# Sequence changes in a minibinder against Nocardia acetoin dehydrogenase

The target is acetoin dehydrogenase from Nocardia.

Target sequence: MTIFGREAKVGEPDFYAGRVVALTGAGSGIGRELAIELNRRGAHLALAGRHDQSLRETQKLCTASGDVEVFQVDVCDRAAVADYAAGTVDRFGRCDVVLANAGILHVGGVESTSHEDFDTVMGINFGGMVNSVKAFLPHLLSAGQPARIATVSSALGLIGAAEHAPYCASKFAMRGFTESLRAELAPTNVAVTAVYPGGVRTSIARTALLAPDVDRREVVTRFEEQVARTGADEAAHIILAGVAQGRAQVLIGADAWLAGLAARVAGPHFGRIIKLVSKL

Starting binder sequence: DDDFDDVFLEFLRELAKAIREFAKTRNPEDFKKKVKEVKKTFERKLEKLIKKSGGTEESREILELFKRFWSAAREAVEEEIEEEREEREEEERR

Predicted structure:
């Protein structure tokens, strides 16, 4: 279990230099910071997201020499994701790294949450990750050099929290998929990393799906003032270091590290652990 | 019940502080020392509560939870220290 990564040494080739990276959720937050840092390291980028303007804004911030192509893609649309993978290989000749980072937060009690919102969260966070990984996997296996898959889950993919059931369910499902895939790909050139961010300073609370009885202002205030303690640029550095090393897990922030500990000791104390960790 | 939860929550908060400090300093010996201090403080407070409660089934469950959580935390600290050592050795090899 690794919380902290390291930068490439002076005089050593950066793992990402010259590599082709497919990145979903690239229009904001951790995804934007991943794109900026990858570009600085000389990677070529296939940036995906739902909103063309946000992707173009990220592209403008990538001022180093690596090539950056944008793809307006809904990760829930399997055909669009297949076209994204084909377009990436057509543009760059290969794909070496997939960072499945697209996701959406949901806050609300189970009773008040609609089935539609539950399906939407599951579809984006889990379904979108599966679509992306499956579309790129043949290209990663044939890359001819070390390749990487990273799935961006959450500390709430390690423990459940009240009023977050759809989000937790989707992020726990990502963990199961990622661990199974890592075991399956162990004899191959592809290393698989599960990423578990804690509270990271992004706009994720501002764009969350909320149950009808939840106050958006209260959610955003709590998240931004109390929960989000890690900068998105710091999160990106930690992710890229762990992914390059082929680590099984990357935890970001003390809250994620403690959630990982709680997951190691899960048992009859699950409810009590959740209650206490949520008060951090 | 609430007294044990309060002590365990304090333990988690102190451990979180140690993790945040390690993220800044990257000093494994300071981290190891701080985690050890947190453990000793929590052990004293827990022993005091167990004496007051008379060793109930709930107090035994909380003690067992603490032991498992502390054991996992110790393993995670040792893993981080080993990775920092390996990173330094790779850096020195150039």
């Amino acid at each position: 279990m690794t919380i902290f990564g390291r930068e490439a040494k002076v005089g050593e080739p950066d793992f990402y230099a010259g590599r082709v990276v497919a990145l979903t959720g690239a229009g904001s937050g951790i995804g934007r910071e991943l794109a900026i840092e990858l570009n600085r390291r000389g990677a070529h980028l296939a940036l995906a997201g739902r909103h063309d303007q946000s992707l173009r804004e990220t592209q403008k911030l990538c001022t180093a020499s690596g090539d950056v192509e944008v793809f307006q893609v809904d990760v829930c649309d399997r055909a669009a994701v297949a076209d994204y993978a084909a377009g990436t290989v057509d543009r760059f000749g290969r794909c070496d790294v997939v960072l499945a980072n697209a996701g959406i937060l949901h806050v609300g009690g189970v009773e008040s949450t609609s089935h539609e919102d539950f399906d939407t969260v599951m579809g984006i966070n889990f379904g979108g990750m599966v679509n992306s990984v499956k579309a790129f996997l043949p290209h990663l296996l044939s890359a001819g050099q070390p390749a990487r898959i990273a799935t961006v889950s959450s500390a709430l993919g390690l423990i459940g929290a009240a009023e977050h059931a759809p989000y937790c369910a989707s992020k726990f499902a990502m963990r199961g998929f990622t661990e199974s895939l890592r075991a399956e790909l162990a004899p191959t050139n592809v290393a698989v990393t599960a990423v578990y961010p804690g509270g990271v300073r992004t706009s994720i609370a501002r764009t969350a799906l909320l149950a009808p009885d939840v106050d958006r202002r209260e959610v955003v205030t709590r998240f931004e003032e109390q929960v989000a303690r890690t900068g998105a640029d710091e999160a990106a550095h930690i992710i890229l270091a762990g992914v390059a090393q082929g680590r099984a897990q990357v935890l970001i922030g003390a809250d994620a590290w403690l959630a990982g500990l709680a997951a190691r000791v899960a048992g009859p104390h699950f409810g009590r652990i959740i209650k206490l960790v949520s008060k951090l | 019940d609430d007294d044990f939860d309060d002590v365990f929550l304090e333990f988690l908060r102190e451990l979180a502080k140690a993790i945040r400090e390690f993220a800044k300093t990257r000093n494994p010996e300071d981290f190891k020392k701080k985690v050890k201090e947190v453990k000793k403080t929590f052990e004293r407070k827990l022993e005091k509560l167990i004496k007051k409660s008379g060793g109930t089934e709930e107090s035994r469950e909380i003690l067992e939870l603490f032991k498992r959580f502390w054991s996992a935390a110790r393993e995670a600290v040792e893993e981080e220290i080993e990775e920092e050592r390996e990173e330094r050795e790779e850096e020195e090899r150039r």

All structures and outcomes are computed rather than measured, with each change judged from a prediction of the complex.

## Leu65 to Phe and Glu75 to Tyr

Both changes lie in the binder's third helix, where Leu65 rests against target His269 and Ile273 and Glu75 makes no lasting contact. Computed binding is essentially unchanged, and the starting design remains the running best. Phe65 keeps Ile273 but exchanges His269 for target Val265 and Ala266, while Tyr75 stays clear. This largely nonpolar patch seems to accept a ring without rewarding it.

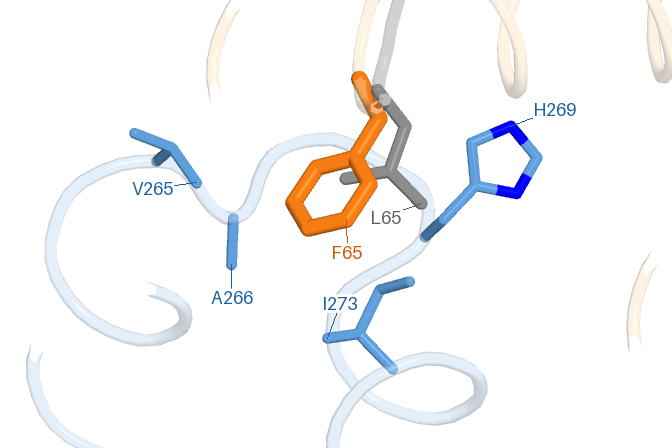
Leu65 to Phe beside target Val265, Ala266, His269 and Ile273, with the old side chain gray, the new one orange and target residues blue. Dashes in these pictures mark polar contacts in a single prediction; the text counts only contacts that most of the models share.

## Asp5 to Glu, Leu15 to Gln and Ser59 to Ala

In the binder's first helix, Asp5 forms a salt bridge with target Arg272 and touches Leu276, and Leu15 meets target Leu258. Ser59, in the third helix, has no regular partner. The variant is predicted to destabilize the complex severely, and no reliable binding arrangement emerges. Placing polar glutamine against a leucine is a plausible cause, although the changes cannot be separated.

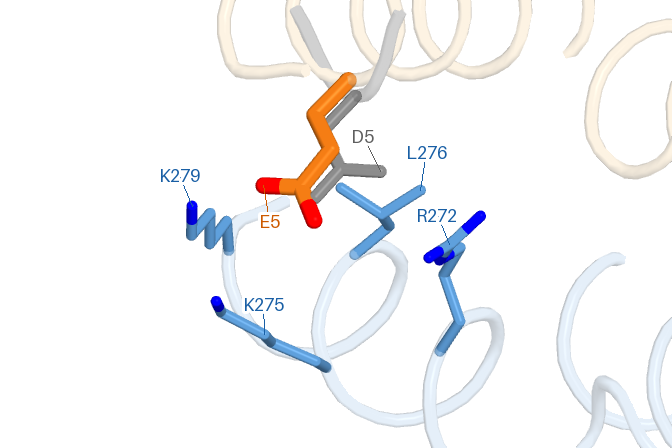
Asp5 to Glu, with target Arg272, Lys275, Leu276 and Lys279.

## Ala23 to Gln and Glu83 to Tyr

Binder Ala23, late in the first helix, touches target Phe4. Glu83, in the third, hydrogen bonds to target Thr2 and pairs with Arg247. Computed binding goes up, and this variant becomes the running best. Gln23 reaches the backbone of target Gly253 with a hydrogen bond, Tyr83 lies against Arg247, and binder Phe22, Phe31 and Glu80 gain contact with target Trp257. Either change may help, perhaps by settling the binder around that tryptophan.

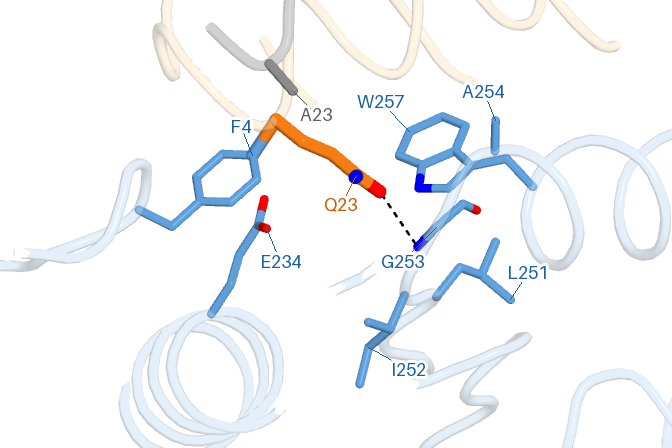
Ala23 to Gln, with target residues including Phe4, Glu234, Gly253 and Trp257.

## Leu46 to Ile

Leu46 sits in the binder's second helix and has no steady contact with the target. The change is predicted to be damaging and is dropped. Ile46 also stays off the target, yet the bond from binder Gln23 to target Gly253 disappears. Direct contacts do not explain this, but a β-branched side chain may disturb the binder's own helical packing.

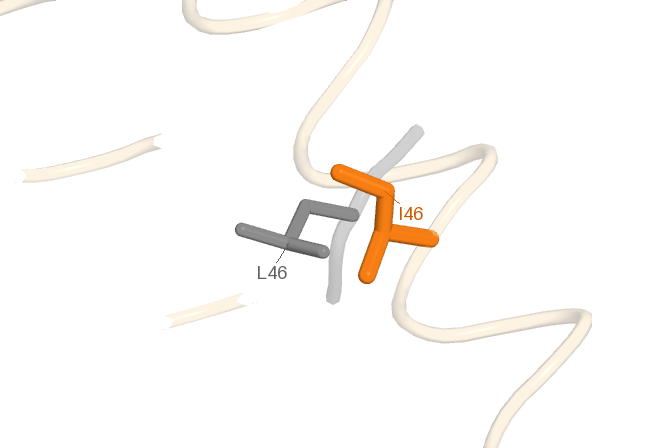
Leu46 to Ile, with no target residue near enough to be drawn.

## Tyr83 to Leu

Binder Tyr83 lies against target Arg247. With leucine in its place, computed binding goes down, so tyrosine stays. Leu83 still touches Arg247, and binder Glu87 and Glu91 gain salt bridges to target Arg247 and Arg6, respectively, but Gln23 loses its bond to target Gly253. A flat aromatic ring probably suits the arginine better than a branched aliphatic group does.

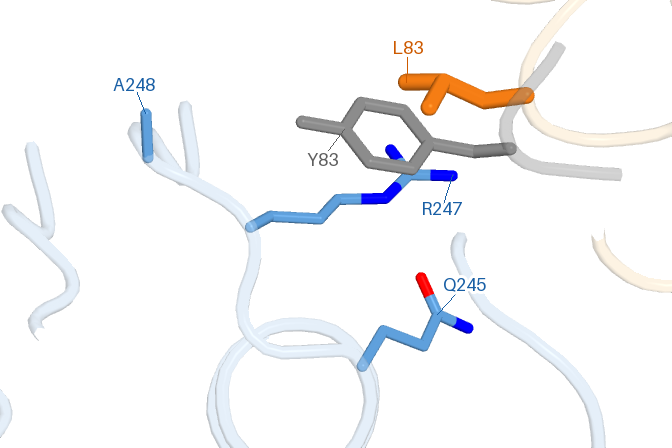
Tyr83 to Leu, with target Gln245, Arg247 and Ala248.

## Asp5 to Phe, Leu12 to Lys and Lys24 to Tyr

Along the binder's first helix, Asp5 contacts target Arg272 and Leu276, Leu12 contacts target Leu280, and Lys24 has no steady partner. Together the changes are predicted to be highly damaging, leaving no dependable model of the complex. Phe5 cannot form a salt bridge, and Lys12 brings a charge to a hydrophobic patch. Either could be responsible.

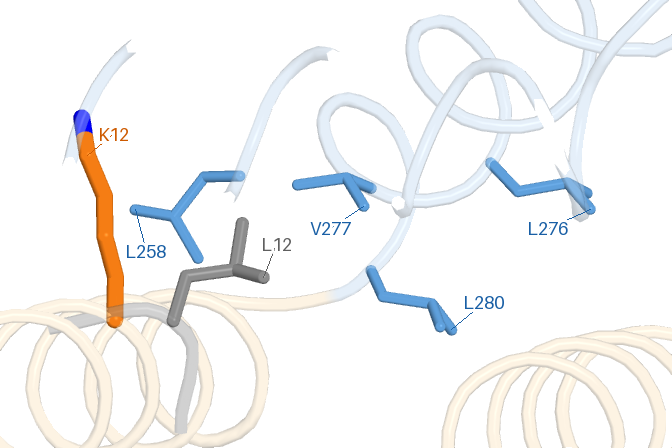
Leu12 to Lys, with target Leu258, Leu276, Val277 and Leu280.

## Phe8 to Ile and Glu61 to Ala

Phe8 of the binder's first helix contacts target Leu276, while Glu61 of the third only grazes target His269. Computed binding falls sharply. The new residues keep those same partners, but binder Phe22 and Phe31 leave target Trp257, and the Gln23 hydrogen bond is lost. A smaller side chain at position 8 may let the binder shift, though the missing charge at 61 could also matter.

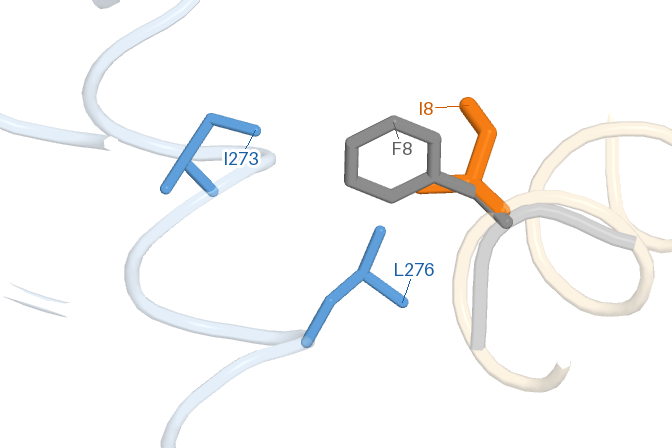
Phe8 to Ile, with target Ile273 and Leu276.

## Glu80 to Trp and Glu91 to Trp

In the binder's third helix, Glu80 pairs with target Arg247 and touches Trp257, whereas Glu91 lies near the like charge of target Glu12. The variant is predicted to destabilize the complex and is set aside. Trp80 touches Arg247 without a salt bridge, and both it and binder Phe31 lack contact with Trp257. Trp91 hydrogen bonds to Glu12, but that apparent gain seems too small to offset the losses.

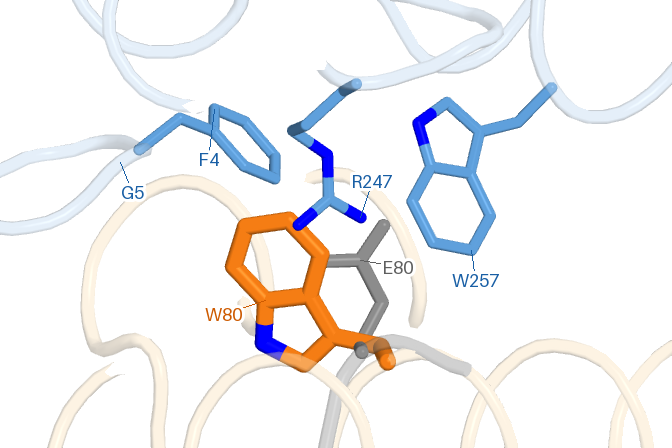
Glu80 to Trp, with target Phe4, Gly5, Arg247 and Trp257.

## Arg13 to Val and Leu65 to His

Binder Arg13, in the first helix, leans on target Leu280, and Leu65 meets target His269 and Ile273. A large drop in computed binding follows. Val13 scarcely reaches Leu280, His65 keeps the leucine's partners, and binder Ile19 and Phe22 lose target Leu258 and Trp257, respectively. Since phenylalanine appeared acceptable at 65, histidine's polarity is a likelier problem than its size, but the shortening at 13 may contribute.

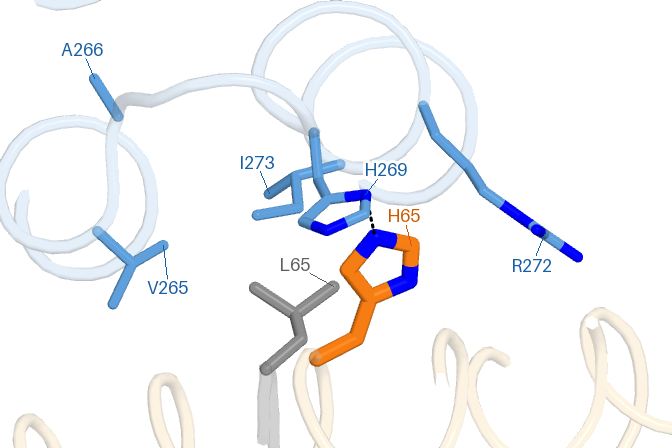
Leu65 to His, with target Val265, Ala266, His269, Arg272 and Ile273.

## Gln23 to Arg

Binder Gln23 hydrogen bonds to the backbone of target Gly253. Arginine here is predicted to destabilize the complex greatly. It bonds instead to the backbones of target Ile3 and Leu251 and touches Ile3 and Phe4, while binder Ile19 loses target Leu258 and Phe22 and Phe31 lose Trp257. The longer, charged side chain apparently finds its partners at the expense of nearby hydrophobic packing.

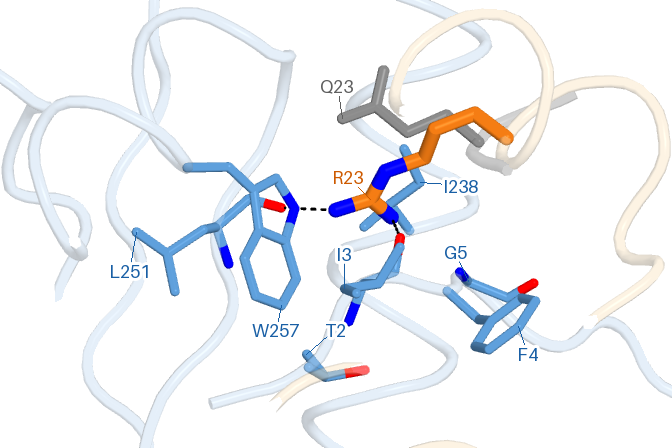
Gln23 to Arg, with target residues including Ile3, Phe4, Leu251 and Trp257.

## Asp5 to Glu, Arg68 to Gln and Arg93 to Leu

Binder Asp5 contacts target Arg272 and Leu276, Arg68 in the third helix touches target Val265, and Arg93 near the C-terminus has no lasting partner. This combination is predicted to be advantageous and becomes the running best. Glu5 keeps the old contacts and adds a salt bridge to target Lys279. Gln68 retains Val265 and bonds to the backbone of target Ala266, Leu93 stays free, and binder Gln23 gains target Glu234 and Ile238.

Glutamate's extra reach and glutamine's hydrogen bond are both credible explanations. The earlier collapse of a variant containing Glu5 therefore probably owes more to the accompanying changes.

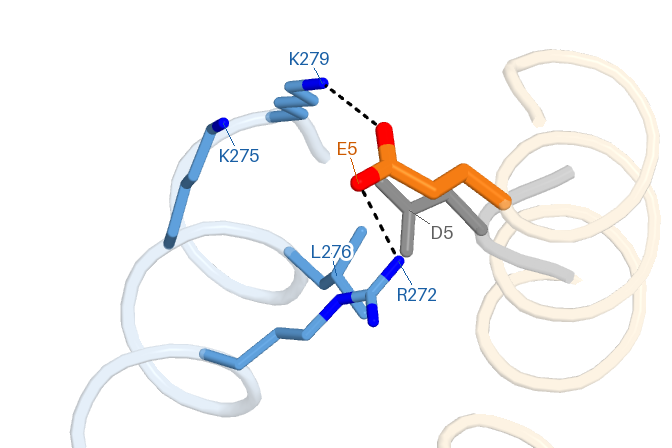
Asp5 to Glu, with target Arg272, Lys275, Leu276 and Lys279.

## Ala73 to Leu

Ala73, in the binder's third helix, only brushes target Leu261. The change is predicted to stabilize the complex, and it joins the running best. Leu73 sits properly against Leu261, although binder Phe69 gives up target Ala262. The larger hydrophobic side chain most likely fills space that alanine leaves empty.

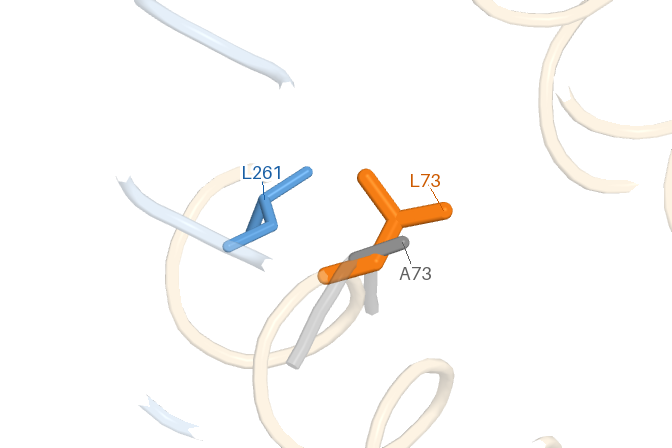
Ala73 to Leu, with target Leu261.

## Glu61 to Leu, Glu64 to Lys and Glu84 to Pro

In the binder's third helix, Glu61 now pairs with target Arg272, Glu64 touches target His269, and Glu84 skims target Arg6. Computed binding goes down steeply. Leu61 trades the salt bridge for contact with His269, Lys64 and Pro84 have no steady partners, and binder Glu5 loses target Lys279. Removing acids near a basic surface may be costly, and proline may distort the helix.

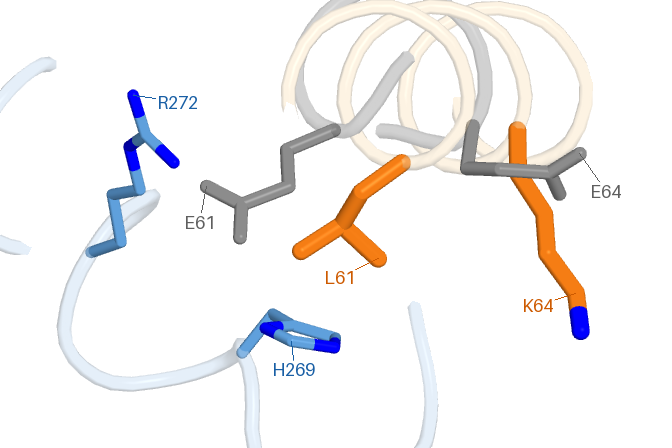
Glu61 to Leu and Glu64 to Lys, with target His269 and Arg272.

## Ala72 to Leu and Glu82 to Lys

Binder Ala72 touches target Arg264, while Glu82, further along the third helix, makes no steady contact. The pair is predicted to be tolerated, with no clear gain, and is not kept. Lys82 stays free, and Leu72 adds target Val265 just as binder Gln68 and Phe69 lose it. The leucine seems merely to take over its neighbours' contact.

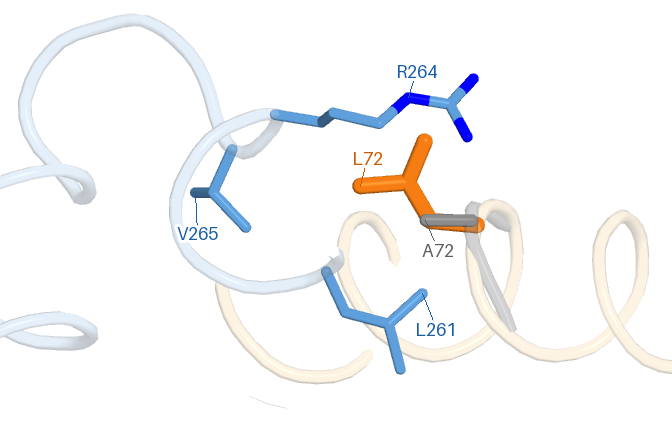
Ala72 to Leu, with target Leu261, Arg264 and Val265.

## Asp1 to Met

Asp1, in the binder's N-terminal loop, has no persistent partner in the running best. Computed binding holds level, and aspartate is retained. Met1 touches target Arg272, but a contact from a probably mobile chain end appears to count for little.

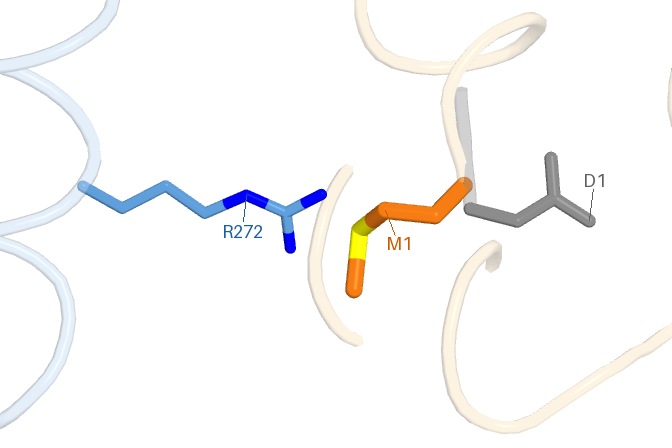
Asp1 to Met, with target Arg272.

## Phe8 to Trp and Phe69 to Leu

Binder Phe8 contacts target Ile273 and Leu276, and Phe69, in the third helix, spans target Leu261, Val265 and Ile273. These changes are predicted to be damaging and are discarded. Trp8 keeps only Leu276, Leu69 keeps only Leu261, and binder Glu5 loses its salt bridge to target Arg272. Tryptophan may be too bulky, or leucine too small, to cover the surface around Ile273.

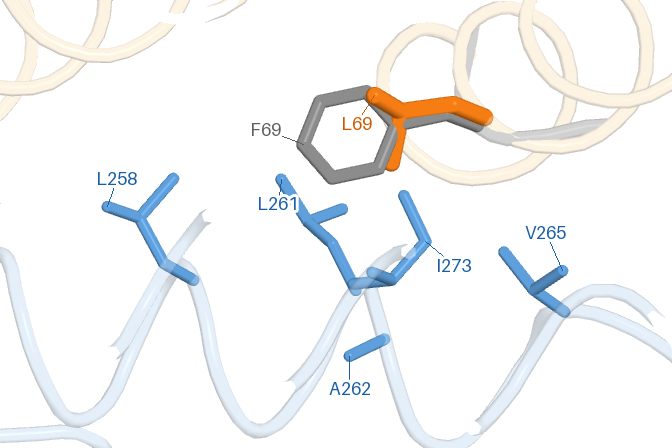
Phe69 to Leu, with target Leu258, Leu261, Ala262, Val265 and Ile273.

## Asp1 to Met, Ala72 to Leu and Glu90 to Ala

Of these binder residues, only Ala72 has a steady partner, target Arg264; Asp1 and Glu90 lie near opposite ends of the chain. The variant is predicted to be neutral, so the running best stands. Met1 and Ala90 make no lasting contact, and Leu72 again takes target Val265 from binder Gln68 and Phe69, which suggests that packing is only redistributed.

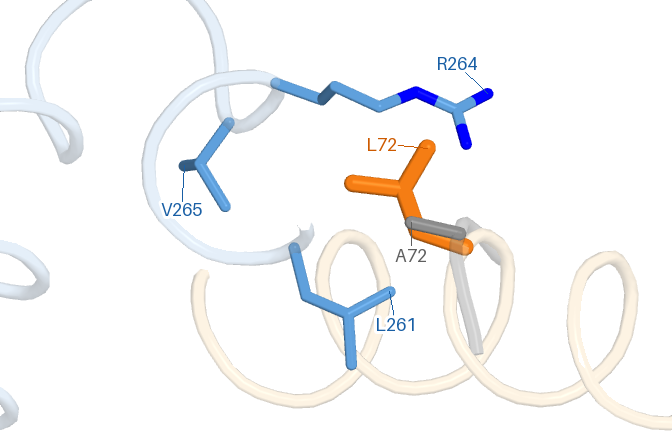
Ala72 to Leu, with target Leu261, Arg264 and Val265.

## What the target wants from a binder

The best design overall carries Asp5 to Glu, Ala23 to Gln, Arg68 to Gln, Ala73 to Leu, Glu83 to Tyr and Arg93 to Leu. Its modelled interface is confident, and its computed binding is far better than that of the starting design.

Final binder sequence: DDDFEDVFLEFLRELAKAIREFQKTRNPEDFKKKVKEVKKTFERKLEKLIKKSGGTEESREILELFKQFWSALREAVEEEIEYEREEREEEELR

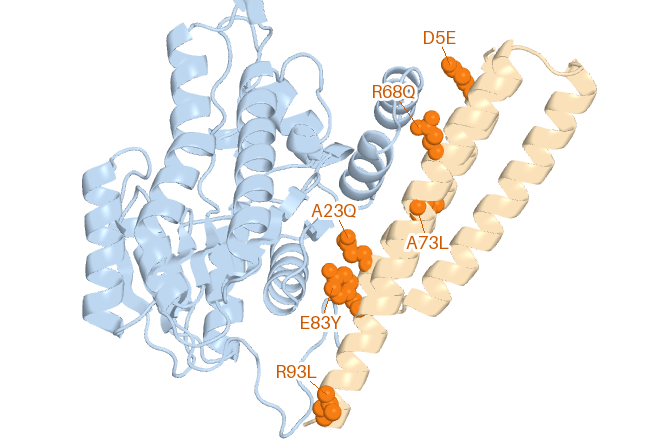
The final complex, with the target pale blue, the binder pale orange and side chains that differ from the start as orange spheres.

The predictions favor continuous hydrophobic cover of the target's C-terminal helical region, mainly from the binder's first and third helices. Binder Phe8, Leu9 and Leu12 gather around target Leu276, and Leu15 and Ile19 meet target Leu258. Binder Phe22 and Phe31 contact target Trp257, while Leu65, Phe69 and Leu73 cover the surface from target Leu261 to Ile273. Leucine in place of alanine is favored at 73, where it adds packing, but seems to offer nothing at 72.

Around this core, the favored design places acids at binder positions 5, 58 and 61 for target Arg272, with Glu5 also reaching Lys279. Binder Glu80 and Tyr83 meet target Arg247, and glutamines at 23 and 68 hydrogen bond to the target backbone.

The predictions argue most directly against arginine at binder position 23, leucine at 83 and isoleucine at 46, each tested alone. Combined variants also caution against polar residues at 12, 15 and 65, resizing Phe8 or Phe69, removing the acids at 5, 61 and 80, and proline within a helix. New contacts appear worthwhile only when the existing hydrophobic packing largely survives them.